The target is a UspA domain-containing protein from Aquificota, and the sequence shown may be a single domain of it.

Target sequence: MVKIQKILVNIDLTTSAVKAVEWGKTLASLSNAELILFYDMEEVKSVGDYANLFAFPVEVDLEEKTKEKVKKALERYLKDFEGKFKYEFFCCGKDNLSKYIQENNVDLAILSEKYMSAVSKISCPVLITK

The site is formed by several target helices and neighbouring loops. The binder is an 82-residue minibinder that meets it mainly with two helices.

Starting binder sequence: GKDEILSAITSIVSQILFVLLGAEFEVEATLNDDGSVTVKAKPLSDSKKSKNKKRIKKFIKKAIKKRIKIEYKLYILFEDDN

All structures and outcomes here are computed, and none has been measured. Each variant is made from the best design so far, the incumbent, and compared with it. Edits always name binder residues.

Is a variant with Q15R, A63G and R67K predicted to bind less well than the starting design? Q15, in the binder's first helix, rests against target E43. In the second helix, A63 and R67 lie against target Y50, and R67 forms a salt bridge with E43. Yes, far less well, and no reliable placement emerges. Glycine may loosen the helix, or lysine may replace arginine poorly, but the three effects cannot be separated.

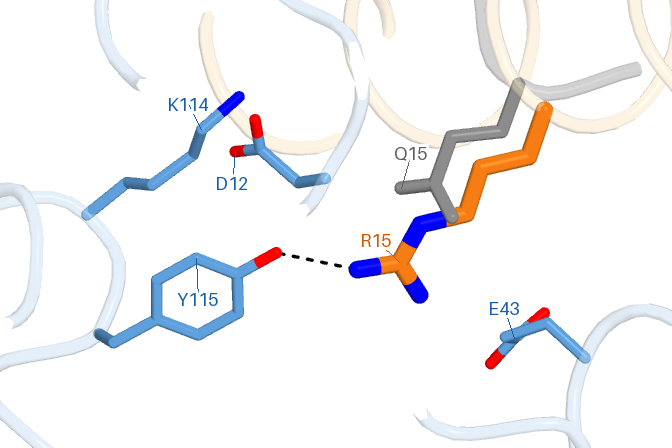
Q15R near target D12, E43, K114 and Y115, with the old side chain gray, the new one orange and target residues blue. Here and below, any dashes link polar atoms that lie close in one sampled model; the text goes by what most predictions agree on, which may be fewer bonds.

Does predicted binding rise after V19F? V19, in the first helix, nestles against target V44, V47 and L62 and makes a backbone hydrogen bond to target K69. No, it falls sharply. The model cannot place this variant with confidence, probably because an aromatic ring is too bulky for the space around the valine.

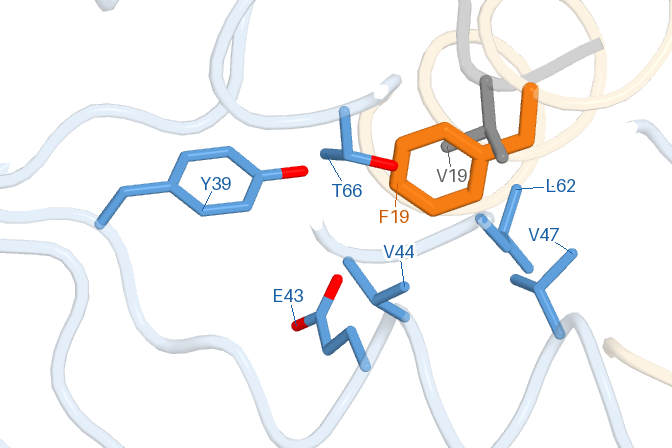
V19F among target Y39, E43, V44, V47, L62 and T66.

Would you call E24F beneficial, detrimental or neutral? E24 sits in the loop after the first helix and forms a salt bridge with target R76. It is predicted to be highly beneficial, and the variant becomes the incumbent. F24 gives up the salt bridge and settles against target L13, T14, A17, V18, A73 and L74. Nearby, binder S14 picks up target T14, binder Q15 reaches target L13, and binder I16 replaces L20 against target V47. Burying a ring in this largely nonpolar pocket is probably worth much more than a charge pair competing with water.

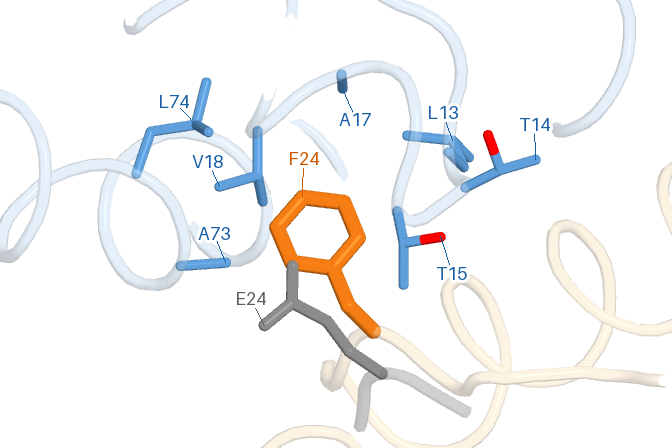
E24F with target L13, T14, T15, A17, V18, A73 and L74.

Is the F18I variant expected to be a stronger binder than the incumbent? F18 projects from the first helix onto target L13, K69, V70 and A73. No, much weaker. I18 touches only K69 and the binder shifts, losing other contacts, including that of its F24 with target L13. Isoleucine is hydrophobic too, but seems to lack the reach and broad face this patch needs.

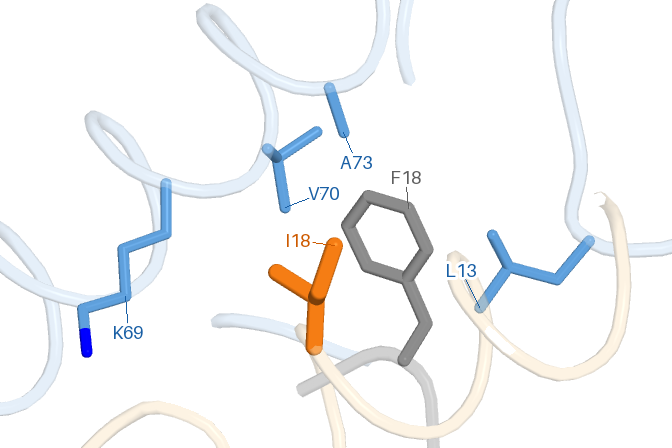
F18I with target L13, K69, V70 and A73.

If you tried I12F, what would you anticipate for binding? I12, in the first helix, only grazes target E43. The prediction is a steep decline, with no dependable pose. The larger ring may be hard to accommodate in this version of the interface, though there are no new contacts to confirm that.

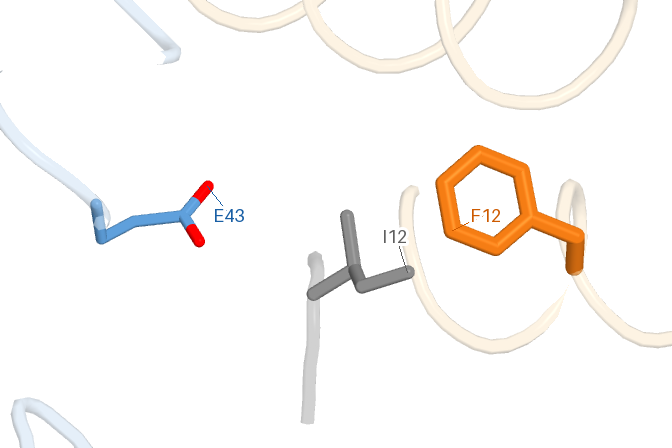
I12F near target E43, with the variant overlaid on the earlier design's pose.

Would ordering K48F give you a better binder? K48 lies in a binder loop and makes no lasting contact with the target. No, the model expects an equivalent one, and the incumbent stays. F48 does not engage the target either, so it presumably has little to offer. Binder I16 loses contact with target V47 at no evident cost.

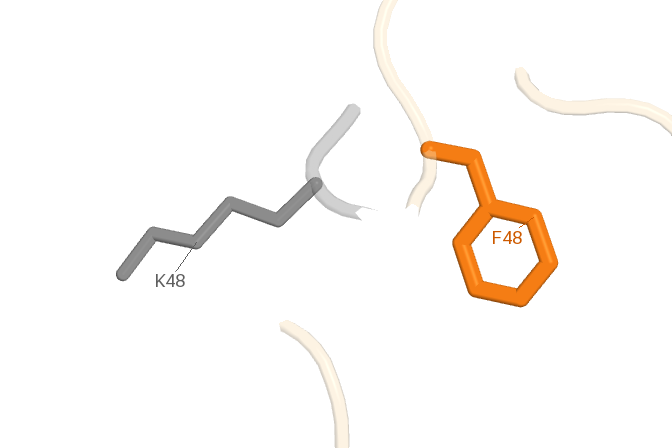
K48F, with no target residue near enough to draw.

Does the L44E variant bind less well in the prediction? L44, in a binder loop, leans on target T15. Yes, far less well, and its position on the target becomes uncertain. Trading a nonpolar contact for a charge may unsettle this particular design, but without a trustworthy pose the cause stays open.

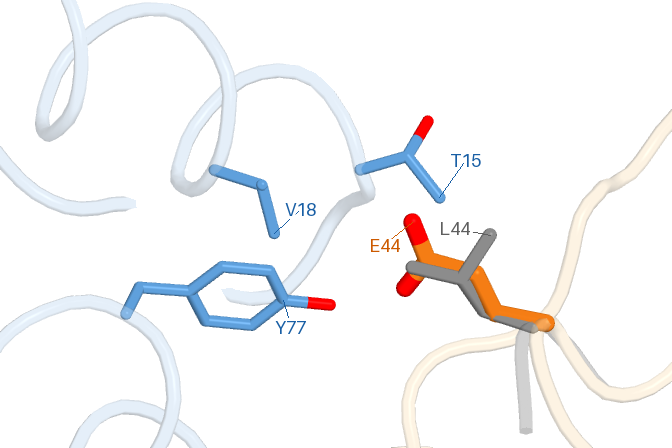
L44E near target T15, V18 and Y77, with the variant superimposed on the earlier design's pose.

Does predicted binding rise when I12F, V19I and K48F come together? In the incumbent, I12 grazes target E43, V19 sits against target V44, V47 and L62, and K48 has no steady partner. Yes, it rises, and all three edits pass into the new incumbent. F12 lies against target E43 and Y50. I19 keeps the valine's contacts, including the backbone hydrogen bond to K69, and adds target L13 and E43. F48 remains off the interface. Binder R67 gains a hydrogen bond to target Y50, while binder I16 lets go of target V47.

Isoleucine plausibly fills spare room at position 19 without the bulk of phenylalanine. Yet V19I is not tested alone, so it cannot take the credit. I12F fares badly by itself, which shows how much an edit can depend on its company.

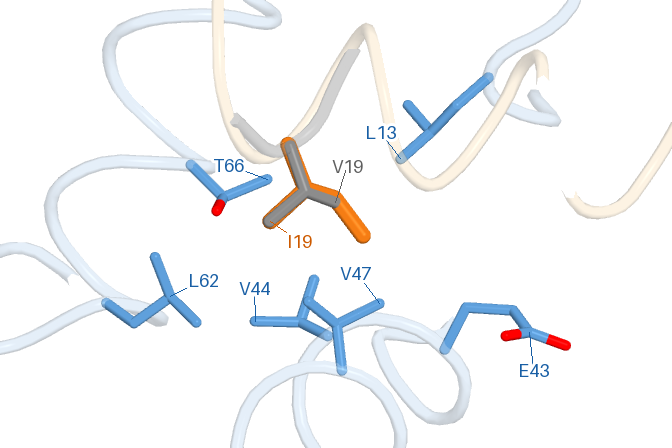
V19I among target L13, E43, V44, V47, L62 and T66.

Is the combination of L21T, K51Y and D81E beneficial, detrimental or neutral? L21, in the first helix, just brushes target K69, while loop residues K51 and D81 have no regular target contact. It is predicted to be neutral and is not kept. T21 still only brushes K69, and Y51 and E81 find no partner, which probably explains the indifference. Binder R55 gains contact with target F56 and binder R67 a hydrogen bond to target S46, with no apparent benefit.

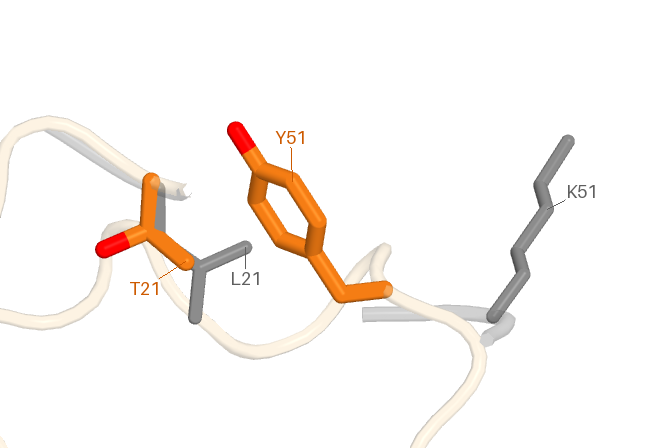
L21T and K51Y, with no target residue close enough to show.

Is a variant with K51Y alone a stronger binder? The loop lysine it replaces has no steady hold on the target. No, the two are predicted to be equivalent, and K51 stays. The tyrosine is just as unengaged. A ring presumably needs a surface within reach to contribute.

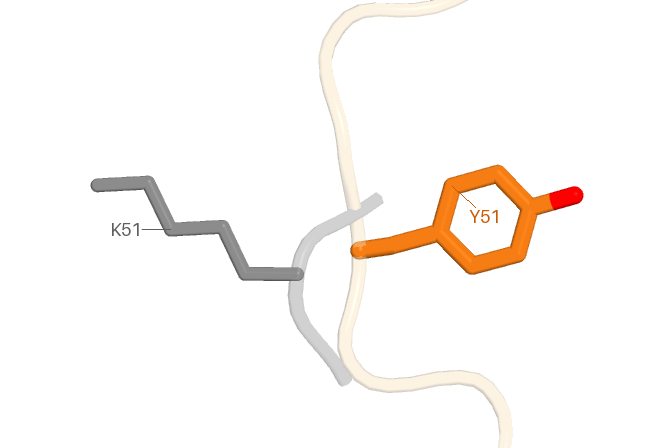
K51Y, shown without target residues because none is close enough.

What would you anticipate from F59Y? F59, in the second helix, lies against target V47, Y50, A51, F54 and F56. Essentially no change is predicted, and F59 is retained. Y59 keeps the packing on Y50, A51, F54 and F56 and hydrogen bonds to the backbone of V47. Among smaller adjustments, binder R67 bonds to target S46, while binder K66 and R67 stop packing on target F54 and Y50, respectively. The shared ring probably does the work, with the new bond roughly repaying the cost of taking a hydroxyl out of water.

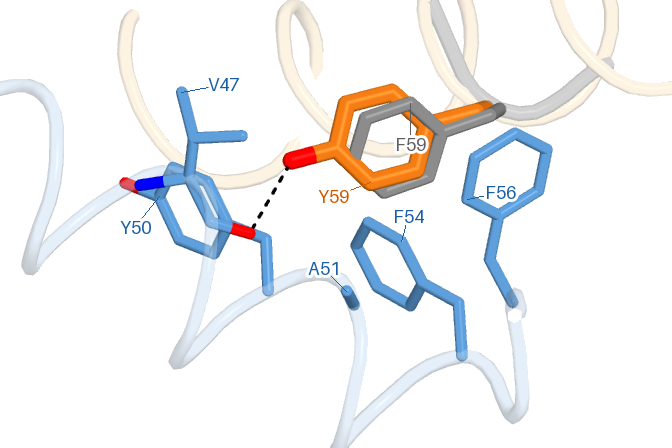
F59Y with target V47, Y50, A51, F54 and F56.

Would ordering T10A, S50K and K66A together get you a better binder? T10 in the first helix and S50 in a loop make no consistent target contact, while K66 in the second helix lies along target Y50, L53 and F54. No, the computed result is an equivalent binder, so the incumbent stands. A10 and K50 remain uninvolved, and A66 still touches Y50 and F54 but misses L53. The far end of the lysine appears to add little.

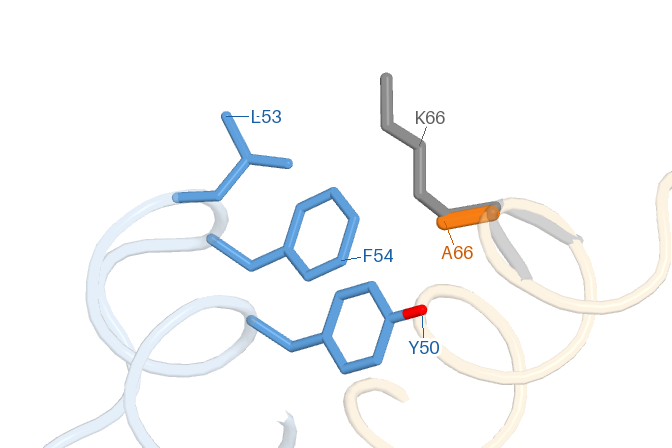
K66A beside target Y50, L53 and F54.

Does a variant with S14A, K51Y and I56L bind less well? S14, in the first helix, touches target T14, K51 has no steady partner, and I56, in the second helix, skims target F56. No, it is expected to bind about as well, and the edits are left behind. The new residues repeat the old contact pattern, as one might expect of conservative or remote changes. Binder R55 gains contacts with target A55 and F56, perhaps offsetting those lost between binder L44 and target T15 and between binder F59 and target V47.

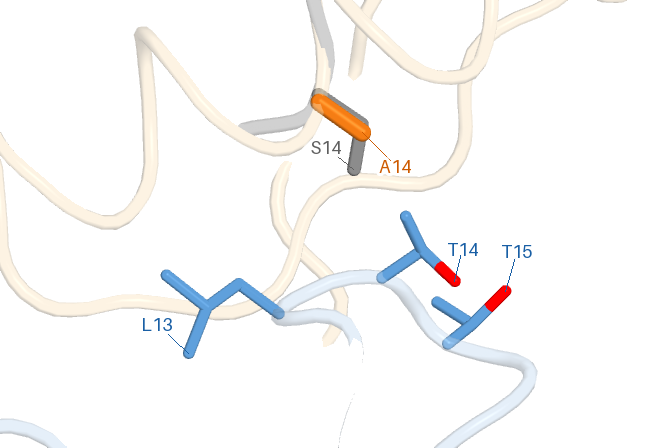
S14A next to target L13, T14 and T15.

Does predicted binding rise after L44E, K66A and D81E? L44 leans on target T15, K66 lines target Y50, L53 and F54, and D81 has no stable contact. No, it stays flat, and the incumbent is unchanged. E44 forms a salt bridge with target R76 and a hydrogen bond to target Y77, A66 keeps only Y50, and E81 stays free. Binder F24 adds target T15, while binder S11 loses its hydrogen bond to target K114. The glutamate's polar partners may make up for the lost packing. Both the incumbent and the accompanying edits differ from the earlier L44E variant, so it is unclear why the edit is tolerated here.

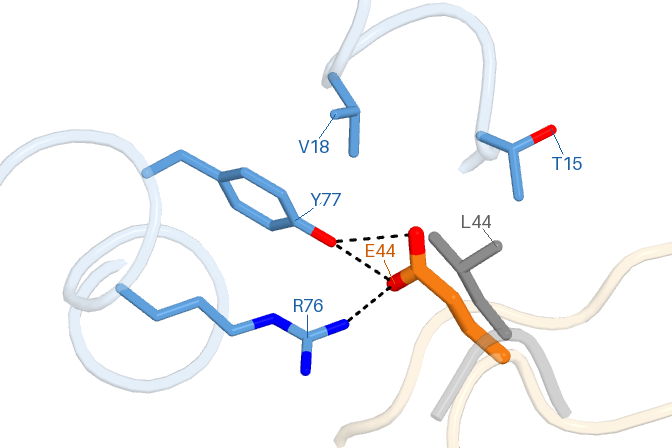
L44E with target T15, V18, R76 and Y77.

Would you call K2E beneficial, detrimental or neutral? K2, at the start of the first helix, has no persistent target contact. The prediction is neutral, and K2 remains. E2 has no partner either, so the charge reversal is probably too remote to matter.

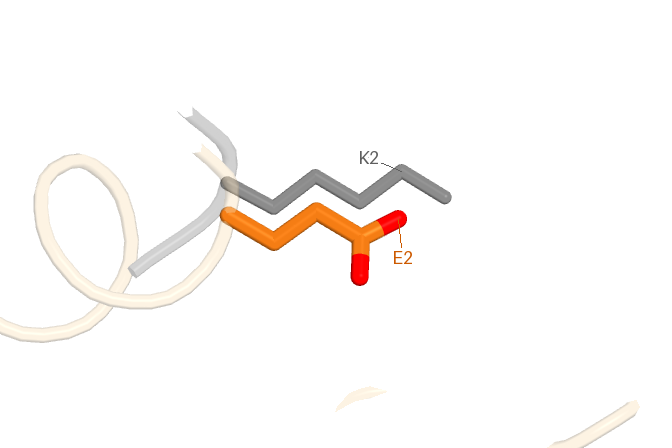
K2E, with no target residue within drawing distance.

Is the E26I variant a stronger binder than the incumbent? E26, on the binder's first strand, makes only glancing contact with target T15. No, it is modelled as equivalent and is not adopted. I26 likewise only grazes T15, although binder F24 now touches that residue. The isoleucine likely buries too little surface to help.

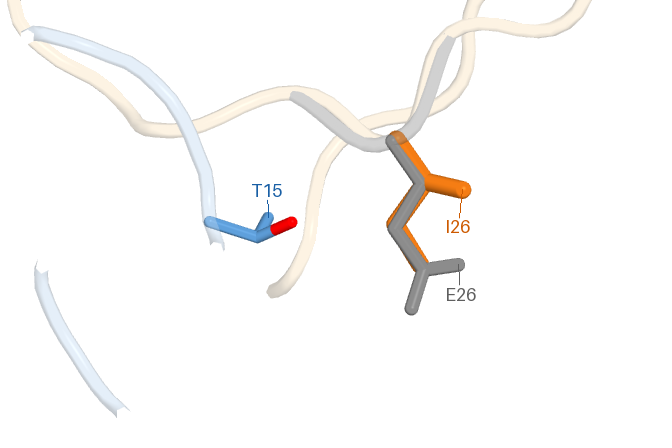
E26I beside target T15.

The best design overall carries I12F, V19I, E24F and K48F. It is predicted to bind far better than the starting design, with a confidently modelled interface.

Final binder sequence: GKDEILSAITSFVSQILFILLGAFFEVEATLNDDGSVTVKAKPLSDSFKSKNKKRIKKFIKKAIKKRIKIEYKLYILFEDDN

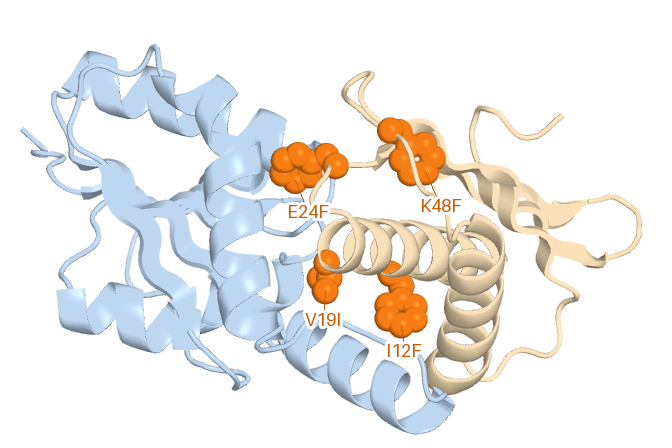
The whole final complex, with the target pale blue, the binder pale orange and side chains that differ from the start as orange spheres.

For this target, the predictions favor well-fitted hydrophobic side chains around target L13. That means phenylalanine at binder position 24 for the pocket lined by target A17, V18, A73 and L74, and phenylalanine at 18 against target K69, V70 and A73. Position 19 suits a branched aliphatic residue against target V44, V47 and L62, with isoleucine and F12 favored as part of a combination. Position 59 takes either phenylalanine or tyrosine against target Y50, A51, F54 and F56. Binder Q15, A63 and R67 are best kept around target E43 and Y50, although they are tested only as a group.

The predictions argue against a ring at binder position 19, isoleucine at 18, and trading the ring at 24 for a salt bridge. I12F and L44E call for caution, since each fares badly alone. Shortening K66 appears tolerable, and edits that scarcely reach the target offer little predicted gain.